Replacements in a minibinder against sarcosine oxidase subunit gamma

The target was sarcosine oxidase subunit gamma from Alphaproteobacteria.

Target sequence: MAEAWQRQSPLARRSPMDDDTGAGLAMSEREFLAKITVRGKVADDAIRDALGLSLPGEPNTACSGEDHAILWLGPDEWLVVGPPDTERELVSTLGAALPDAAVIDVTEGYATIRLGGPLARDVLSMGTPLDLHPREFAAGAATRTLFARTTIILHKISDDPVFDIHVERSQAEYLWTWLETASRPYRDALR

Starting binder: SEELFELAKKLLALIPEDEEDAQFYRRQMKVYYKKYKNGEMTPEDEELLASFVKNLYKYVFER

Here is the predicted structure of the unmutated complex.
Amino acid sequence: MAEAWQRQSPLARRSPMDDDTGAGLAMSEREFLAKITVRGKVADDAIRDALGLSLPGEPNTACSGEDHAILWLGPDEWLVVGPPDTERELVSTLGAALPDAAVIDVTEGYATIRLGGPLARDVLSMGTPLDLHPREFAAGAATRTLFARTTIILHKISDDPVFDIHVERSQAEYLWTWLETASRPYRDALR
Amino acid sequence: SEELFELAKKLLALIPEDEEDAQFYRRQMKVYYKKYKNGEMTPEDEELLASFVKNLYKYVFER
């Protein structure tokens, strides 16, 4: 089969927004990140042995290392995010380590948008009822939330701030357009 | 929704002008108010405005 079959990101037609215009907002796709859901009873030492990370046990938290992150999505449910093109290796490793959990490769079902800059909180706040004040949503926090007319997984990477937004593939173009449009009043006000 | 804008204005008046995070709330209020005056508020925007005011209240009184 042709190589065009293997990987087209859901946002391949979109150009990144760069912060070097003084807009205070940067937005790009993090292409092809490995994404694995884990559901069920999971022993902390099994995850530590497999990935070198602790399993987040508190609601709305994540554990992150150099290559991987584990996001708490609910009781007995996590999202594991890894480097591009590593999902087969990840699902195999996690499946062997976690024989009593459902370990499912969802890489092709999601897209990831990175949103950063001083206006990132402003733009996100127009789409979610979640309180994004740093005391309520600090670096390392992650949660599933309603956003505009869809659901996202929001992960705060740093207090700069930088966010990763994981969204179902079918909603990725909608979400990108929504974020771009929502940013305009803030960007115009800076001019 | 005029009630929510009046409440937000009163809450913002309680924040010192030089407070670092005050500008975030002022920017948010300006954007919502512009949408409101232009007839561009969706039902989703109305719900989010209510959440904004609740979060602003928490910021002012429940630090």

All structures and effects of sequence changes described here were computed by a prediction model, not measured.

1. The first mutant carried Gln28Trp and Arg63Tyr, and predicted binding fell far below that of the starting design, our initial reference. On binder helix 2, Gln28 had hydrogen-bonded to target Tyr186, while the terminal Arg63 only grazed target Arg135. The mutant could not be placed reliably. An indole may have been too bulky at 28, but the replacements were not separated.

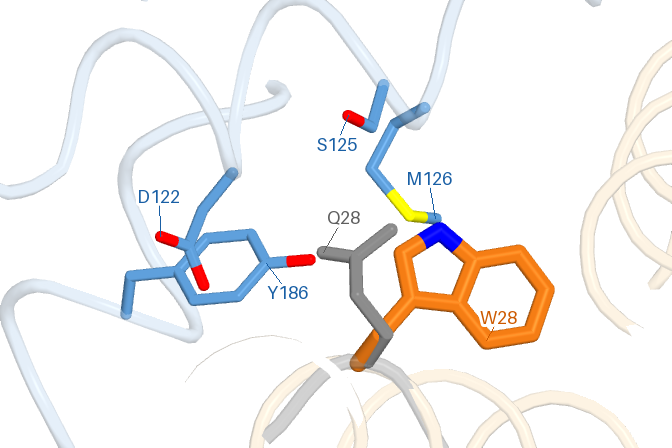
Gln28Trp laid onto the reference pose near target Ser125, Met126 and Tyr186, with the old side chain gray, the new one orange and target residues blue. Each close-up shows one of several predicted models, with close polar atoms joined by dashes; some don't hold up in repeat predictions, and the text doesn't count them.

2. The outcome of Val31Lys, Leu48Arg and Arg63Ala was a large predicted loss, with no dependable pose. Val31 had rested against target Met126, Pro185 and Tyr186, and Leu48, on helix 3, against target Gly127, Thr128 and Pro129. Long, charged side chains probably suited these largely nonpolar patches poorly.

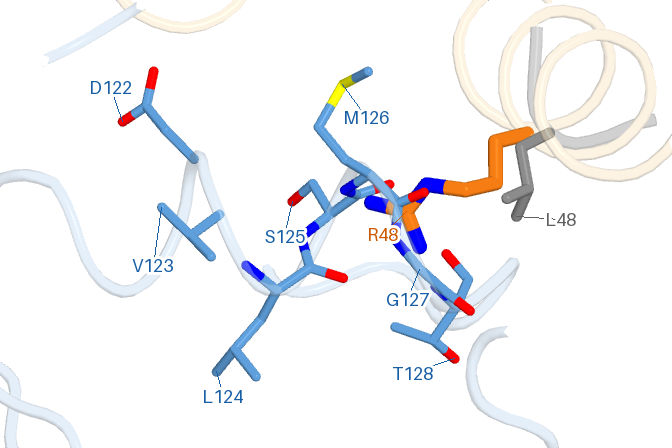
Leu48Arg overlaid on the reference pose beside target Met126, Gly127 and Thr128.

3. Relative to the reference, Tyr25Ala, Arg27Gly and Glu44Leu seemed, in the model, to disfavor complex formation strongly. Arg27 had formed a salt bridge with target Asp122, and Glu44 another with target Arg149; Tyr25 had only brushed the target. No clear pose emerged. Neither new residue at 27 or 44 could pair with a charge, and glycine may also have loosened helix 2.

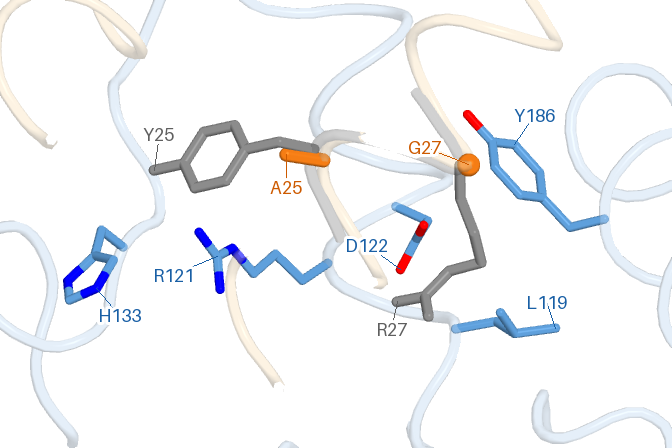
Arg27Gly and Tyr25Ala overlaid on the reference pose near target Arg121, Asp122 and His133.

4. With Gln28Met, Ser51Gly and Lys58His, modelled binding dropped steeply and the binder's placement became uncertain. Methionine lacked the amide that had bonded to target Tyr186, glycine removed the side chain lying against target Pro129, and histidine, shorter and mostly neutral, was unlikely to keep the salt bridge to target Glu136. Any of these could have contributed.

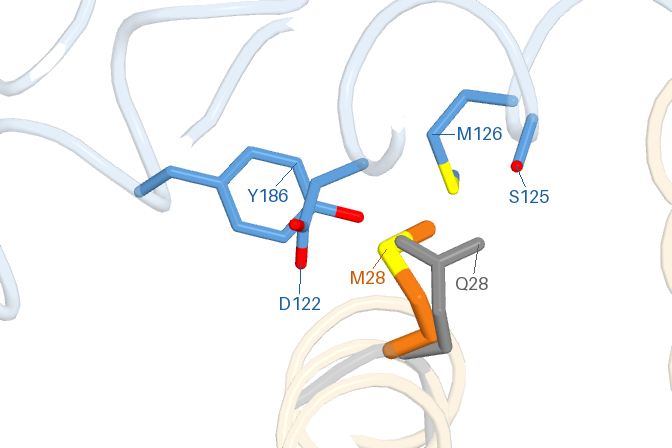
Gln28Met overlaid on the reference pose near target Ser125, Met126 and Tyr186.

5. Phe24Gln with Asn55Trp brought a large predicted loss in engagement. The Phe24 ring had covered target Arg121, Asp122 and Ser125, and Asn55 had sat against target Asp131. Without a credible pose, I could only infer that a flat packing surface was missed at 24, or that tryptophan crowded 55.

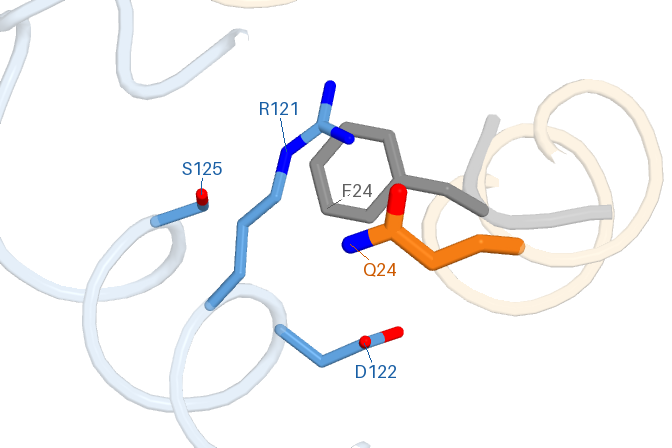
Phe24Gln overlaid on the reference pose against target Arg121, Asp122 and Ser125.

6. Asn55Ile and Glu62Gln appeared to leave predicted complex formation about unchanged, so the reference stayed. Ile55 packed against target Asp131 as asparagine had, suggesting that this contact did not need an amide. Gln62 lost a marginal touch on target Arg135, and binder Gln28 picked up packing against target Asp122.

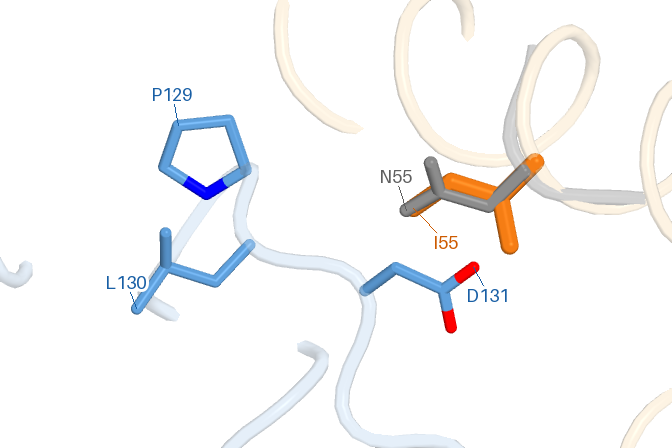
Asn55Ile beside target Pro129, Leu130 and Asp131.

7. Per the model, binding after Arg27Trp and Glu62Met moved sharply downward, and no pose was convincing. Position 62 had just tolerated losing its charge, so suspicion fell on 27, where tryptophan could not reproduce the salt bridge to target Asp122.

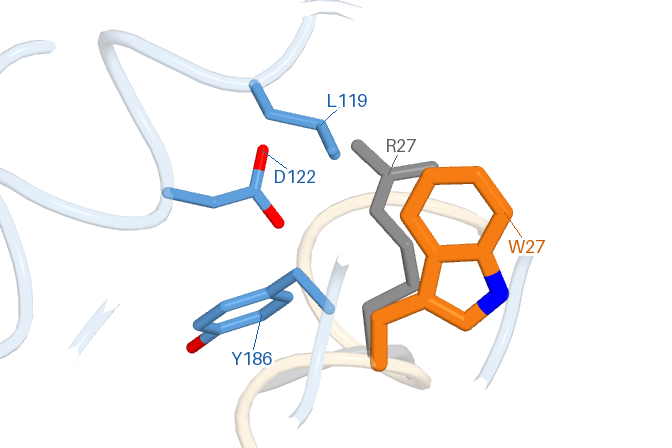
Arg27Trp overlaid on the reference pose near target Leu119, Asp122 and Tyr186.

8. The predicted outcome of Glu44Lys and Arg63Gln was a loss. Reversing the charge at 44 broke the salt bridge to target Arg149, and the lysine merely skimmed target Ala148. Gln63 gained a hydrogen bond to target Arg135, which apparently did not compensate.

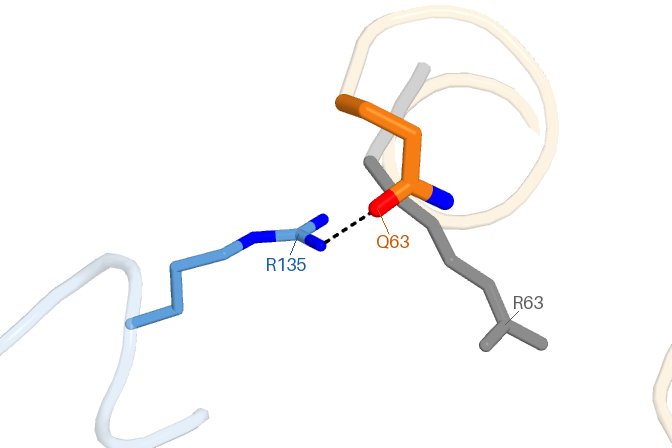
Arg63Gln next to target Arg135.

9. Phe24Asp, Leu48Tyr and Asn55Glu were predicted to disfavor complex formation. The binder took a different pose, in which none of the three new residues held a steady contact. The old pose would have put carboxylates near target Asp122 and Asp131, so repulsion was a plausible cause, as was the extra bulk at 48.

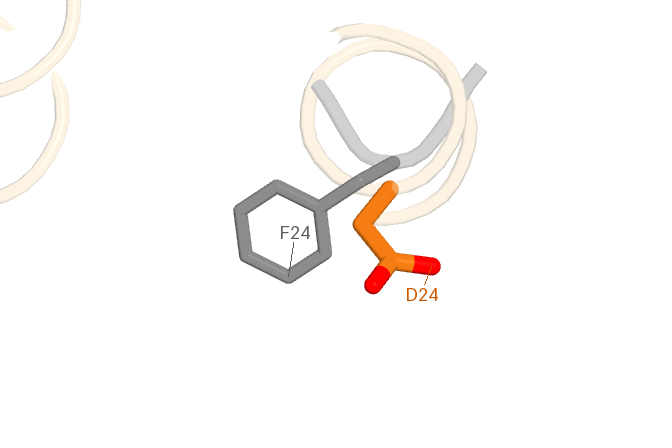
Phe24Asp with the old binder laid onto the new pose, where no target residue is close enough to be drawn.

10. After Arg27Lys and Arg63Lys, computed binding fell a long way. Lys27 still formed the salt bridge to target Asp122, and Lys63 still grazed target Arg135. Binder Phe24 lost its packing on target Asp122 and Val31 on target Pro185, while Tyr59 gained some on target Arg135. These shifts hardly explained so large a drop, but conserving charge was evidently not enough.

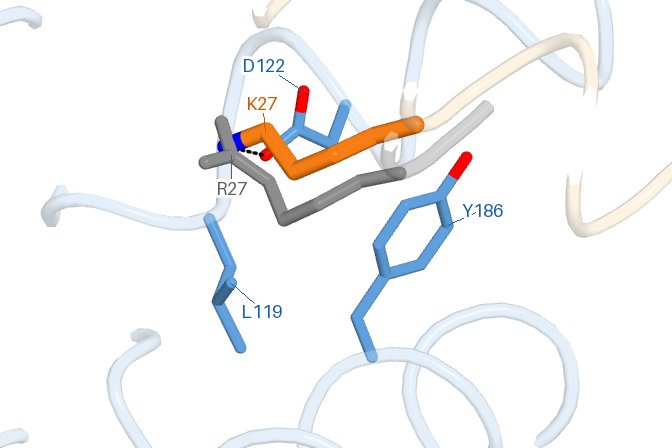
Arg27Lys near target Leu119, Asp122 and Tyr186.

11. Phe24Asn, Leu48His and Arg63Gln produced a large predicted loss and no trustworthy pose. Asparagine offered less surface to target Arg121 and Asp122, and histidine put a polar ring where leucine had fitted along target Gly127 to Pro129. Both helices may thus have lost packing at once.

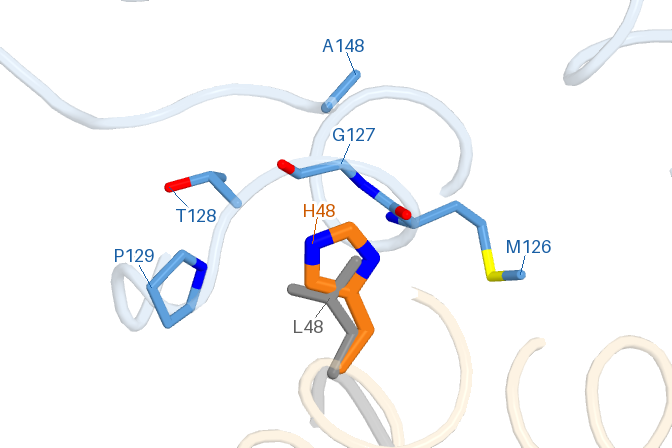
Leu48His overlaid on the reference pose beside target Gly127, Thr128 and Pro129.

12. Gln28Met with Leu48Glu seemed to work strongly against the modelled complex, again leaving the pose unresolved. Binder residue 28 lost the amide that had bonded to target Tyr186, and a carboxylate at 48 would have been costly to desolvate against the target's Gly127 to Pro129 stretch.

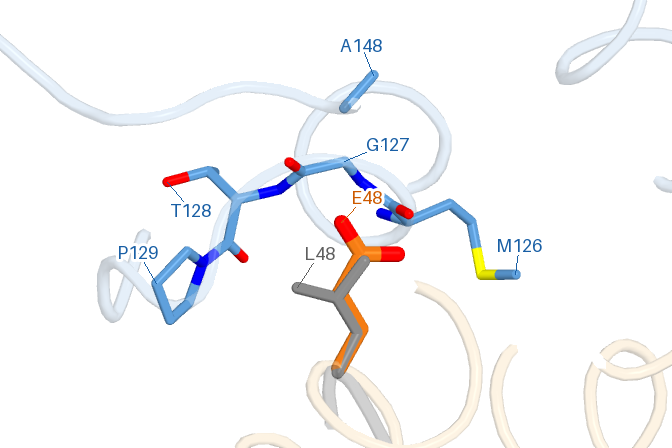
Leu48Glu overlaid on the reference pose beside target Gly127, Thr128 and Pro129.

13. With Phe24His and Arg63Tyr, predicted binding moved upward, and this mutant became the reference. His24 kept a ring against target Arg121 and Asp122 and added a hydrogen bond to Asp122. Tyr63 packed on target His133, Arg135 and Glu136, hydrogen-bonding to Asp131 and Glu136 and making a backbone hydrogen bond with Arg135. Binder Tyr25 now bonded to target Arg121, while Gln28 bonded to the backbone of target Ser125 and packed on Met126. Rings with polar groups seemed to suit both charged patches, though credit could not be divided. Since Tyr63 was tolerated here, Trp28 became the likelier culprit in the first mutant.

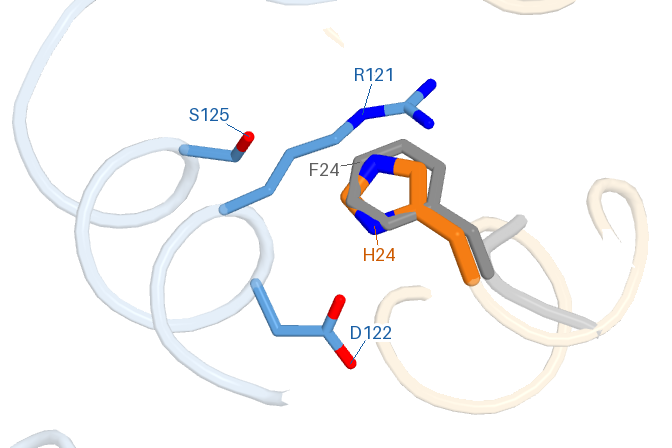
Phe24His against target Arg121, Asp122 and Ser125.

14. Against the new reference, the outcome of His24Tyr, Gln28Val and Leu48Val was a large predicted loss, without a reliable pose. Tyrosine's longer reach may have spoiled the hydrogen bond to target Asp122. Valine could not donate one to the backbone of target Ser125 from 28, and offered less surface at 48.

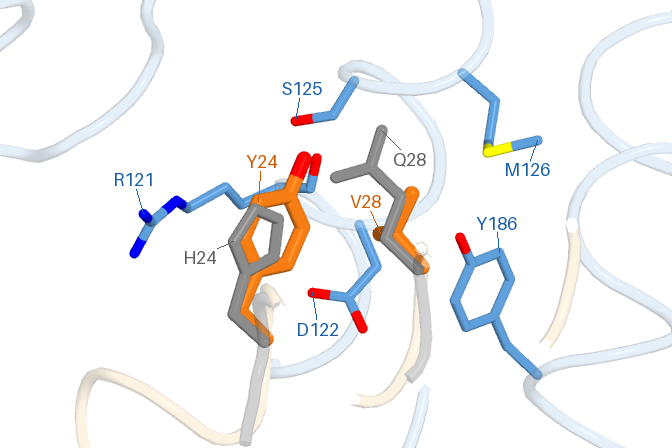
His24Tyr and Gln28Val overlaid on the reference pose near target Arg121, Asp122, Ser125 and Met126.

15. Tyr25Asp, Arg27Tyr and Gln28Met were predicted to disfavor the complex heavily, and the binder found no settled placement. Together they altered three polar links from helix 2, to target Arg121, Asp122 and Ser125 respectively. Arg27 had also packed on target Leu119 and Tyr186; tyrosine might have mimicked that packing, but not the charge.

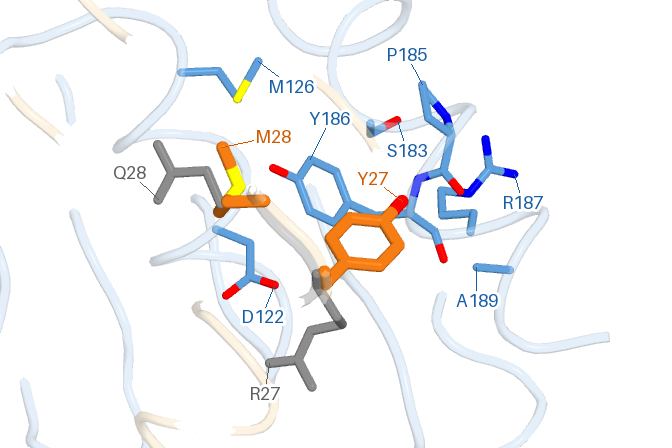
Arg27Tyr and Gln28Met overlaid on the reference pose near target Asp122, Met126 and Tyr186.

16. Modelled binding rose after Ser51Thr, Phe52Gln and Asn55His, and all three were carried into the reference. Phe52 had made no steady contact, whereas Gln52 hydrogen-bonded to the backbone of target Ser125 and Thr128. His55 bonded to the backbone of target Pro129 and packed on Leu130 as well as Asp131, while Thr51 kept serine's contact with Pro129. Binder Gln28 traded its backbone bond for one to the side chain of target Ser125, and both it and Val31 left target Met126. Satisfying exposed target backbone probably drove the gain, although no replacement was tested alone.

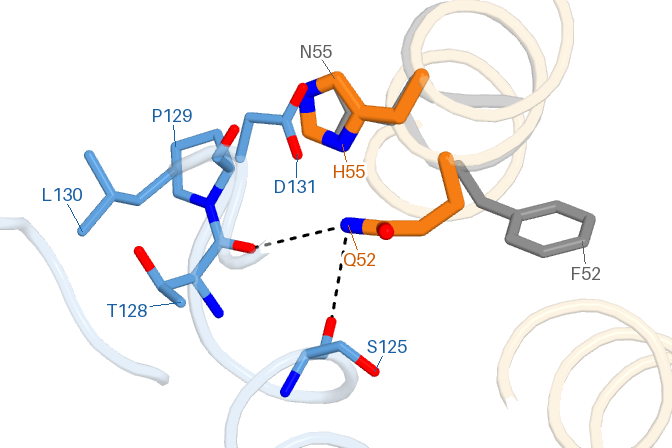
Asn55His and Phe52Gln along target Ser125 and Thr128 to Asp131.

17. Gln28Leu with Leu48Val gave a predicted loss in engagement, and neither was kept. Leu28 packed on target Asp122 and Ser125 but made no hydrogen bond. The shorter Val48 touched target Met126 instead of Gly127 to Pro129, and binder Gln52 lost its bond to the backbone of target Thr128. Target Arg121 also exchanged binder Tyr25 for His24 as its partner. I suspected a looser fit along the target loop.

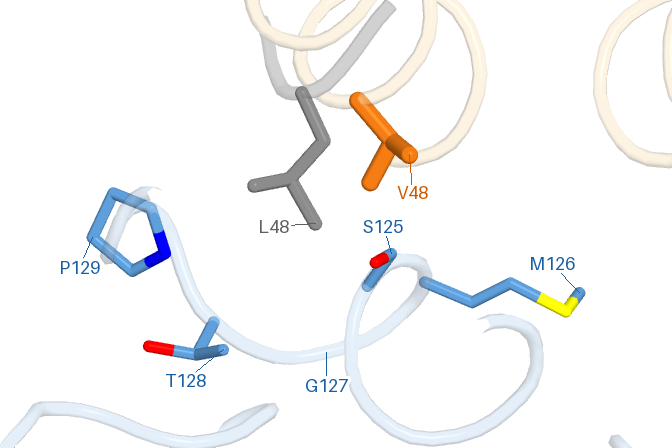
Leu48Val beside target Met126 to Pro129.

The best design was mutant 16, combining Phe24His, Ser51Thr, Phe52Gln, Asn55His and Arg63Tyr. It was predicted to bind far better than the start, with a confidently modelled interface.

Final binder: SEELFELAKKLLALIPEDEEDAQHYRRQMKVYYKKYKNGEMTPEDEELLATQVKHLYKYVFEY

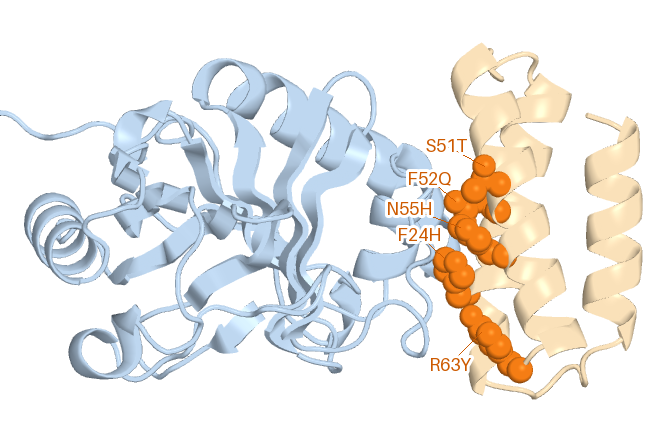
The final complex, with the target pale blue, the binder pale orange and side chains that differ from the start as orange spheres.

On binder helix 2, the predictions favored hydrogen-bonding rings at target Arg121 and Asp122 (His24 and Tyr25), arginine at 27 to pair with Asp122, and glutamine at 28 for Ser125. Val31 and Tyr32 supplied packing against target Pro185, Tyr186 and Met126.

On helix 3, they favored leucine at 48 and a small residue such as threonine at 51 around target Pro129, with Gln52 and His55 bonding to the target backbone. Binder Lys58, Tyr59 and Tyr63 engaged the target loop from His133 to Glu136 through a salt bridge, ring packing and hydrogen bonding.

The predictions argued against charges on the nonpolar patches at binder positions 31 and 48, acids at 24 and 55, and reversing the charge at 44. Every mutant that replaced Arg27, Gln28 or Leu48 fared worse, even with conservative substitutes. Because replacements always came in groups, these preferences for individual positions remain inferences.